Designing a nanobody against a DUF4160 domain

A helix that mixes small hydrophobic side chains with polar and charged ones poses a chemical problem: a binder must cover the greasy parts without leaving buried polar groups unpaired. The DUF4160 domain-containing protein from Atopobiaceae offered such a surface, next to an acidic loop.

Target sequence: MPKILVFGTFVLYFWAGENNEPIHVHVGVRRPADGDAKFWLTRDGGCIVARPGGLSKSDLRDIQRFIVQNHTYIVSKWVEFYEGIEPRFYQ

Starting nanobody: QVQLQESGGGLVQPGGSLRLSCAASGSVSSLRLEGWYRQAPGKQREPVAISFDGGPAWYAEPVKGRFTISRDNAQNKVYLQMNSLKPEDTAVYYCWLLQLRSSSSSWGQGTQVTVSS

This is the structural model for those sequences.
Amino acid sequence: MPKILVFGTFVLYFWAGENNEPIHVHVGVRRPADGDAKFWLTRDGGCIVARPGGLSKSDLRDIQRFIVQNHTYIVSKWVEFYEGIEPRFYQ
Amino acid sequence: QVQLQESGGGLVQPGGSLRLSCAASGSVSSLRLEGWYRQAPGKQREPVAISFDGGPAWYAEPVKGRFTISRDNAQNKVYLQMNSLKPEDTAVYYCWLLQLRSSSSSWGQGTQVTVSS
Repeated sequence: MPKILVFGTFVLYFWAGENNEPIHVHVGVRRPADGDAKFWLTRDGGCIVARPGGLSKSDLRDIQRFIVQNHTYIVSKWVEFYEGIEPRFYQ
Repeated sequence: QVQLQESGGGLVQPGGSLRLSCAASGSVSSLRLEGWYRQAPGKQREPVAISFDGGPAWYAEPVKGRFTISRDNAQNKVYLQMNSLKPEDTAVYYCWLLQLRSSSSSWGQGTQVTVSS
């Protein structure tokens, strides 16, 4: 599972074997773990909280802003990670 | 296959400007990401700017406000306008294209940009 971005203590990463889902990113504290937060990326450049992962509402808002600022970069890394599969967006 | 050819590199003084062009040929889909990476001597290749029709253009932090990526979808061309150039921008710049339907990427051969007095 590659780490794709770091935001303070938060690590944004992909989990292997999720290529049949819409584009999303997992967010853990310092390292990836089961039950981490999950965010879907939207076609229009936004993101939606799919799972809060025990993070506060203020942390989720800060992370969403960070994801939106890096939307196109995250999409590029998803497509590279899941070679040979046409990506879908949640919305 | 997609083939990419860069042009517009060269030697420029600090504070100067350059405009890089990238022509794409072959089986180019309209559903794609494209952009520019660079590699300085002794460093890893790093992304500089990425364009995607579904979202805003992305820029690496060191180039924000100085570089602008643009695209001409009808001609399959991508441009990088580089303003206020600094010596640390010296690198080989590579055009890059990622086709979403096939998840296949293509790279140009690179064009040298040198910023020196």

All structures and binding outcomes here were predicted by computer, not measured. Residues are numbered sequentially along each chain, not by an antibody scheme. Every mutation was in the nanobody, and each step was compared with the parent, the best design up to that point.

The first step was R32Y/L33F/R101D. R32 had no steady partner, L33 lay against target V75 and S76, and R101 formed a salt bridge with target E86. Predicted affinity fell sharply. The variant had no reliable placement, so the lost salt bridge was only one possible cause.

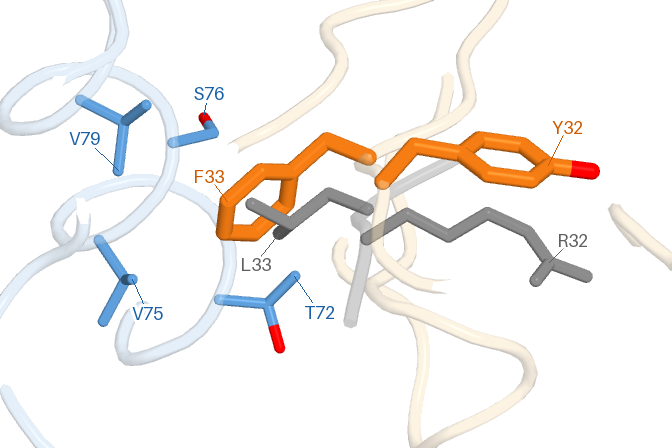
L33F and R32Y near target T72, V75, S76 and V79, with old side chains gray, new ones orange and target residues blue. Throughout, dashed lines are the polar contacts of just the one model drawn; some don't hold up in repeat predictions, and the text doesn't count them.

In L33F/G54R/G55Y, the leucine on target V75 and S76 changed along with two CDR2 glycines, G54 grazing target R43 to G45 and G55 grazing T72. This was predicted to weaken binding greatly. No dependable complex emerged to show which larger side chain, if any, fitted poorly.

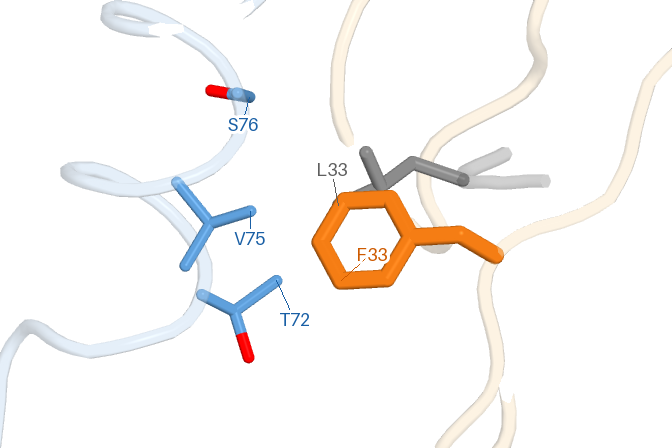
L33F beside target T72, V75 and S76.

Next came W58V/R101Y/S103K. W58 hydrogen-bonded to target N70 and covered Y73, R101 paired with E86, and S103 bonded to the backbone of G84 and I85. The combination was predicted to impair binding severely. Its position was uncertain, plausibly because both ends of the interface had been disturbed.

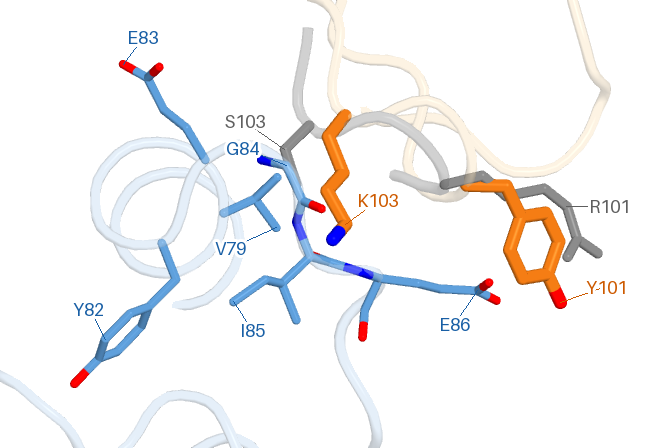
S103K and R101Y, overlaid on the parent's pose, near target E83 to E86.

S51D/F52M/L98D altered a serine brushing target T72, a phenylalanine against T72 and F89, and a leucine against S76 and V79. Predicted affinity dropped steeply. The model found no convincing arrangement, though an aspartate facing valine would be expected to pay heavily for losing water.

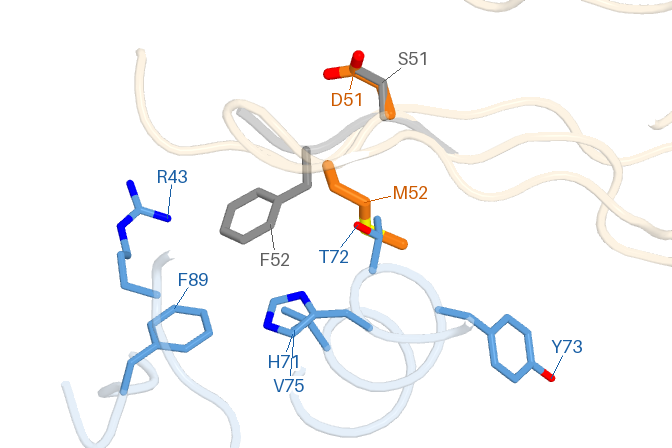
F52M and S51D, overlaid on the parent's pose, near target H71, T72 and F89.

L33I/F52G/L98V changed the same phenylalanine and both leucines touching target S76. Binding was predicted to weaken. I33 kept only target V75, V98 kept only V79, and G52 had no steady partner. Binder D53 gained hydrogen bonds to target H71 and T72, which apparently did not repay the thinner coverage of the helix.

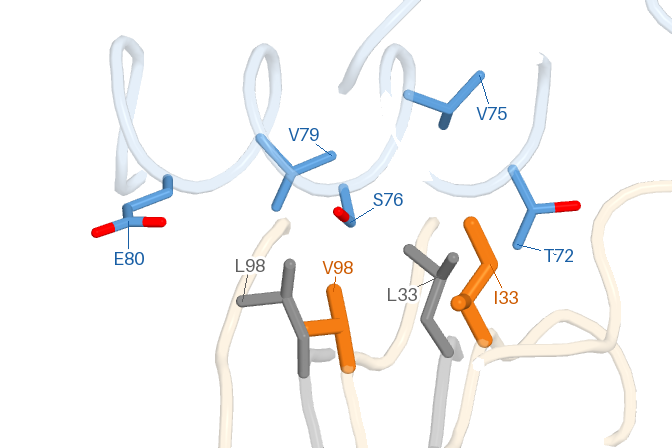
L33I and L98V facing target V75, S76 and V79.

The following step, L33F/G55Y/A57P, replaced the leucine on target V75 and S76, the glycine near T72, and an alanine without steady contacts. Predicted affinity rose, and this became the parent. F33 extended to target V79, while Y55 met H71 and bonded to the backbone of R43. Binder Y37 gained a hydrogen bond to target K77. The added rings probably buried more surface, but L33F and G55Y had also appeared in the second step, so P57, which made no steady contact, or the absence of R54 evidently mattered.

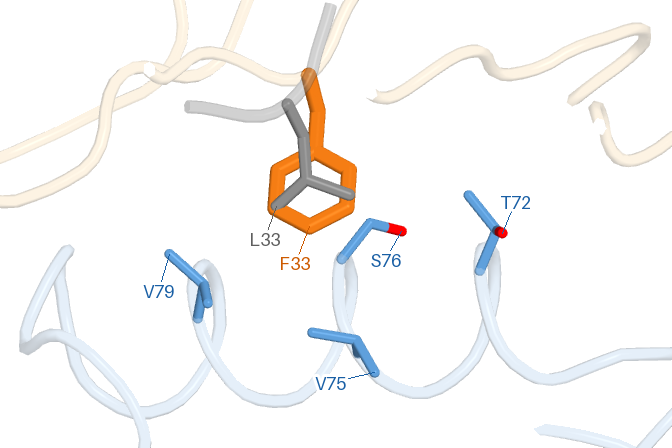
L33F against target T72, V75, S76 and V79.

R32Y/F52G/R101D was applied to that parent. R32 still lacked a partner, F52 now only skimmed target T72, and R101 held the E86 salt bridge and a backbone hydrogen bond with G84. The step was predicted to strengthen binding greatly, and all its mutations were carried forward. Y32 covered target V79 and P87, and D101 kept the backbone bond. Y55 shifted onto target T72 and V75, perhaps using room vacated by F52. R32Y and R101D had also featured in the first step, a reminder that a mutation's value depends on its neighbours.

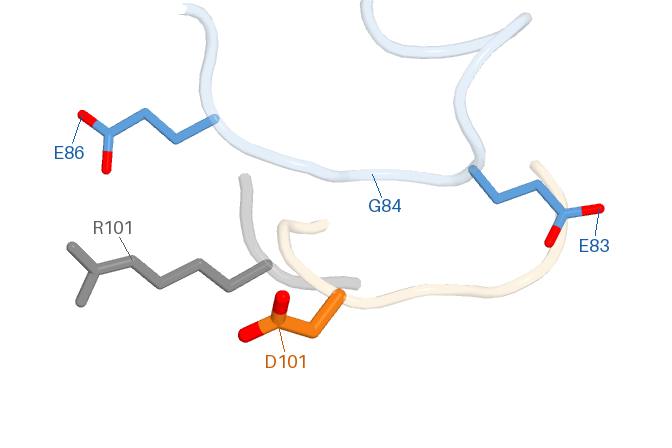
R101D near target E83, G84 and E86.

Y55D/D101S/S102G changed the tyrosine on target T72 and V75, the aspartate bonded to G84, and a serine brushing E83 and G84. Predicted affinity fell a long way. D55 touched only target T72, and S101 lost the backbone bond. A short, charged side chain was probably poor cover for V75, and the new glycine may have loosened CDR3.

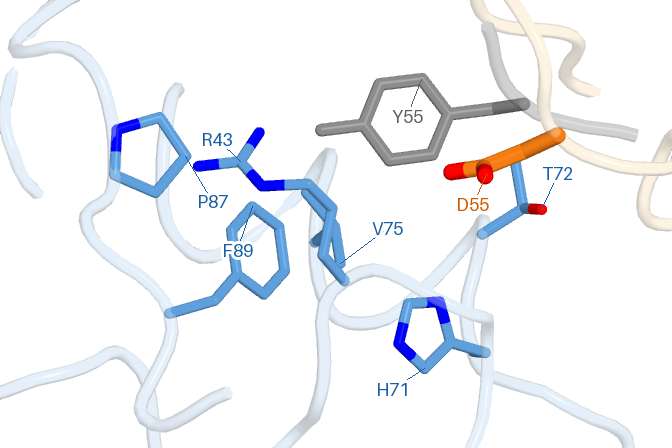
Y55D near target T72, V75 and F89.

With F33G/Y55L, the ring over target V75, S76 and V79 changed together with the ring over T72 and V75. A large weakening of binding was predicted. The nanobody could not be placed reliably, consistent with stripping aromatic cover from both sides of V75.

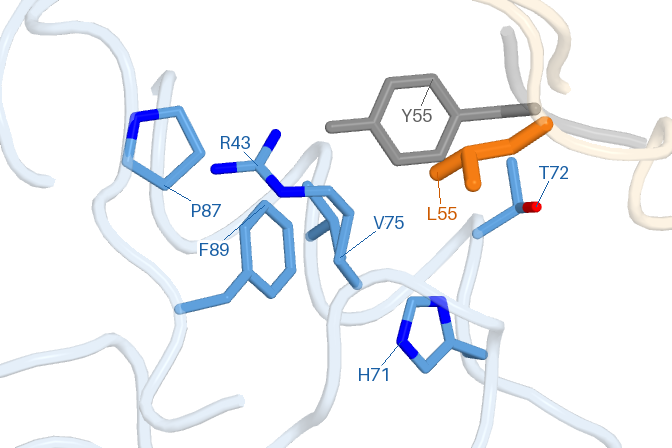
Y55L, overlaid on the parent's pose, near target T72, V75 and F89.

Y32F/Y55F/L98P involved the tyrosines on target V79 and P87 and on T72 and V75, plus L98, now against V79 and E80. It was predicted to impair binding. F55 reached further, to target H71 and F89, but F32 moved to E86 and P98 retained only E80. Uncovering V79 and losing the G84 backbone bond likely outweighed the gains.

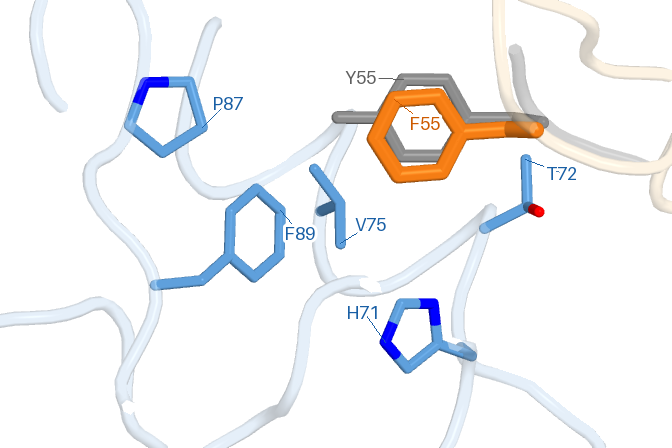
Y55F among target H71, T72, V75 and F89.

Y32R/F33S/L98N replaced the binder residues that converged on target V79. Predicted affinity declined steeply. No trustworthy pose resulted, but surrounding a valine with polar side chains would be expected to forfeit hydrophobic burial.

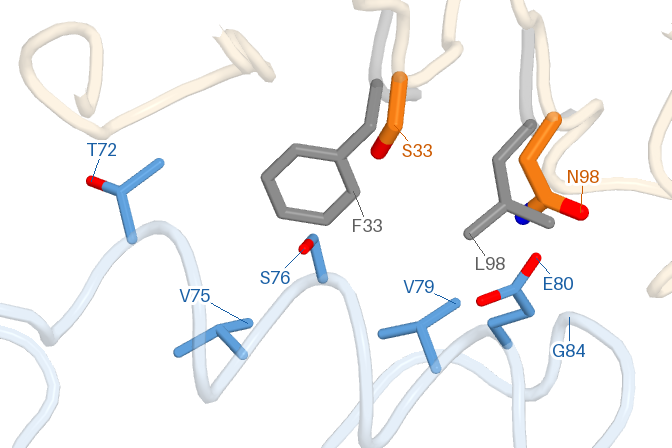
F33S and L98N, overlaid on the parent's pose, near target V75, V79 and E80.

In F33V/S105R, the phenylalanine spanning target V75 to V79 changed alongside a serine hydrogen-bonded to E80. Binding was predicted to be much weaker. The complex was too uncertain to interpret, although valine has less reach than phenylalanine and arginine may not have fitted the serine's space.

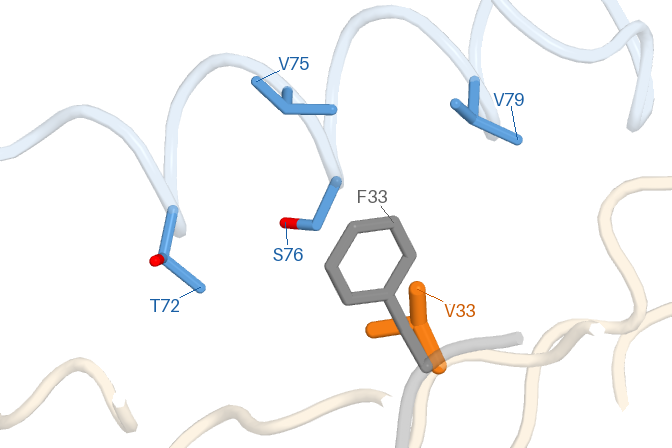
F33V, overlaid on the parent's pose, near target V75, S76 and V79.

W58K/L100Y exchanged the tryptophan on target N70, T72 and Y73 and a leucine resting on E86. This was predicted to impair binding heavily. The model settled on no clear arrangement; flexible lysine may have been a poor substitute for a broad, flat ring.

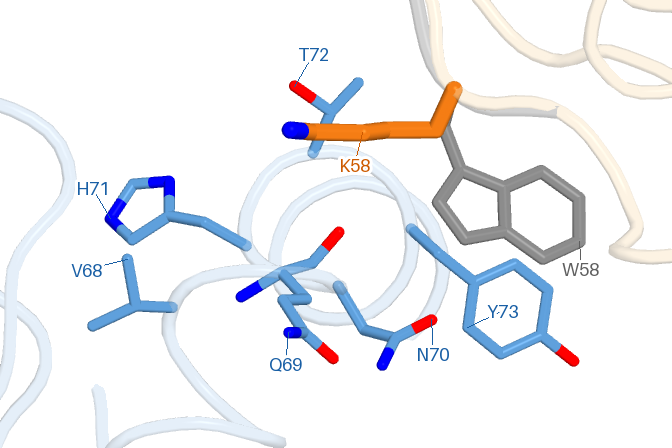
W58K, overlaid on the parent's pose, near target N70, T72 and Y73.

F33W/D101E/S103E altered the ring on target V75, S76 and V79, the aspartate bonded to G84, and a serine skimming E83. Predicted affinity was essentially unchanged, and the parent stayed. W33 covered target T72, V75 and S76, E101 preserved the backbone bond, and E103 sat near the like-charged E83. Either each change was tolerated or their effects cancelled.

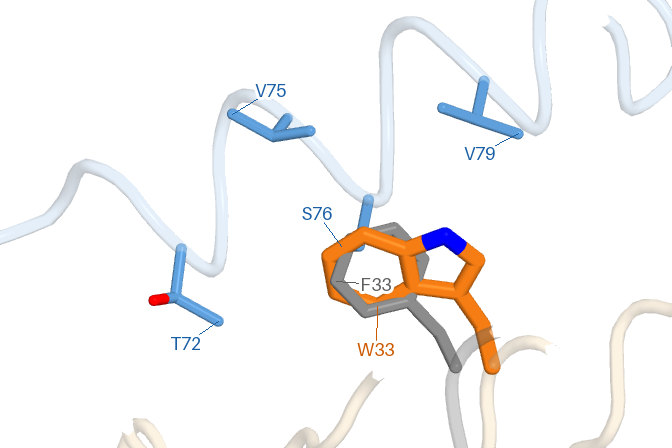
F33W against target T72, V75, S76 and V79.

Y32V/Y55R/S103G changed the tyrosine on target V79 and P87, the tyrosine on T72 and V75, and the serine near E83. Predicted affinity fell. R55 still lay along target T72 and V75 and reached F89, but V32 made no steady contact, probably being too short. Hydrogen bonds from binder W96 to target E80 and from D101 to G84 also disappeared.

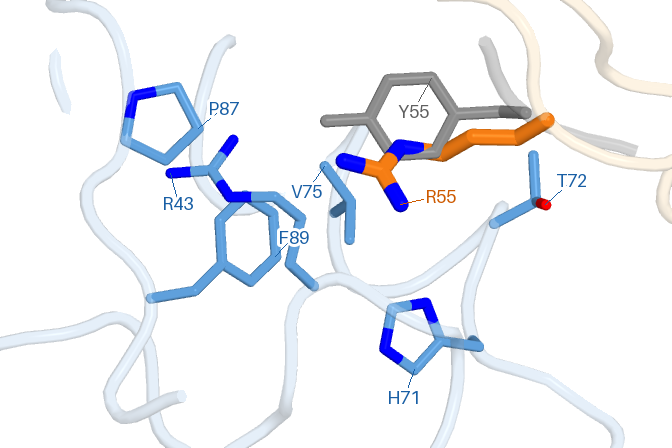
Y55R near target T72, V75 and F89.

Then Y55S/W58F/D101G replaced the tyrosine on target T72 and V75, the tryptophan bonded to N70, and the aspartate bonded to G84. The set was predicted to weaken binding greatly. G101 kept its backbone bond, but S55 only grazed target T72, and F58, though similarly placed, lacked the ring NH to donate to N70. These losses, with that of the bond from binder W96 to target E80, probably added up.

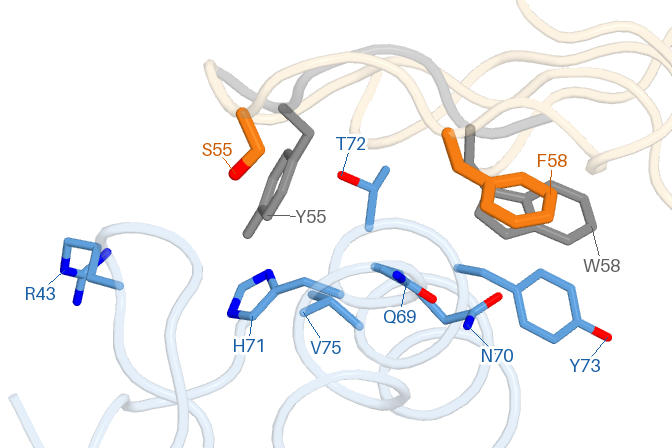
W58F and Y55S near target N70, T72, Y73 and V75.

G54R/S103P changed a glycine with no steady partner and the serine brushing target E83. It was predicted to improve binding, and the variant became the parent. R54 had no steady partner either, and P103 still only brushed E83, so contacts did not explain the gain. Proline may have stiffened CDR3, or arginine may have complemented the acidic site from a distance.

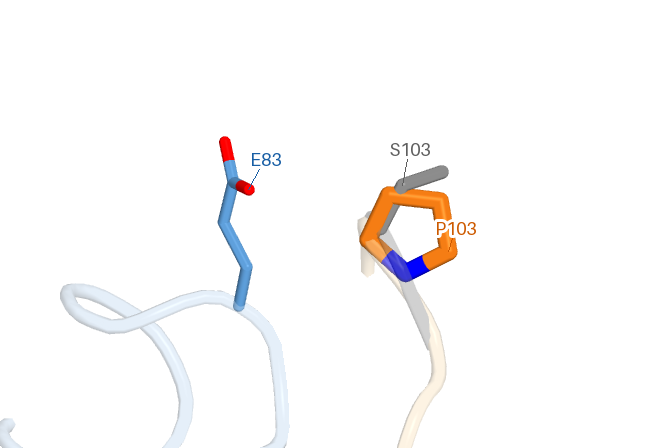
S103P beside target E83.

I50R/L98I replaced an isoleucine against target Y73 and S76 and the leucine against V79 and E80. Predicted affinity fell sharply, and the parent was retained. No reliable pose was found; arginine may have brought an unwelcome charge into a snug spot near target K77.

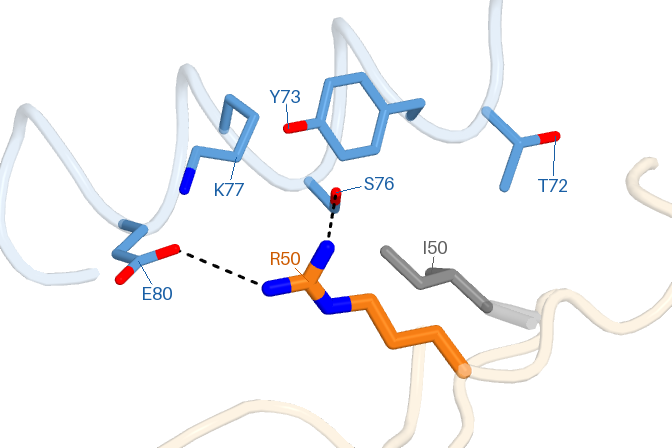
I50R, overlaid on the parent's pose, near target Y73, S76 and K77.

The best design overall carried R32Y/L33F/F52G/G54R/G55Y/A57P/R101D/S103P. It had a confidently modelled interface and was predicted to bind far more strongly than the starting nanobody.

Final nanobody: QVQLQESGGGLVQPGGSLRLSCAASGSVSSLYFEGWYRQAPGKQREPVAISGDRYPPWYAEPVKGRFTISRDNAQNKVYLQMNSLKPEDTAVYYCWLLQLDSPSSSWGQGTQVTVSS

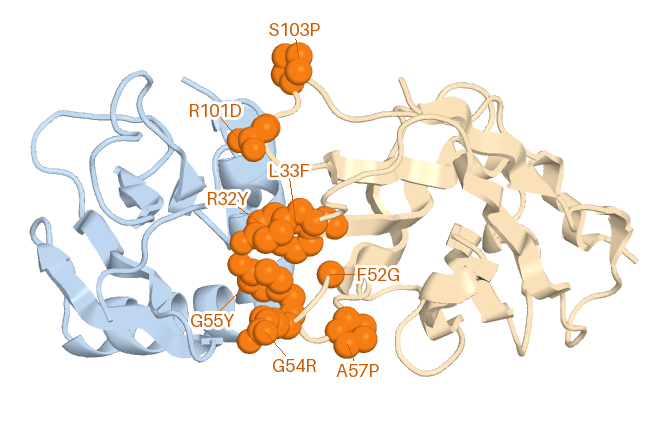
The final complex, with the target pale blue, the binder pale orange and side chains that differ from the start as orange spheres.

The predictions favor broad hydrophobic cover of the target helix from T72 to V79. In the binder, that meant tyrosine at 32 over V79 and P87, phenylalanine or possibly tryptophan at 33 over V75 and S76, and tyrosine at 55 over T72 and V75, with I50 and L98 filling in alongside. They also favor partners for the target's polar groups: W58 for N70, Y37 for K77, W96 and S105 for E80, and the backbone of P56 for T72. At the acidic loop, the backbone bond from binder position 101 to target G84 persisted, while the E86 salt bridge was dispensable.

The predictions argue against shrinking the aromatic residues at 32, 33, 55 and 58, putting polar side chains against V75 or V79, or replacing L98. Because mutations always came in groups, these preferences are inferences from recurring patterns, and none was tested alone.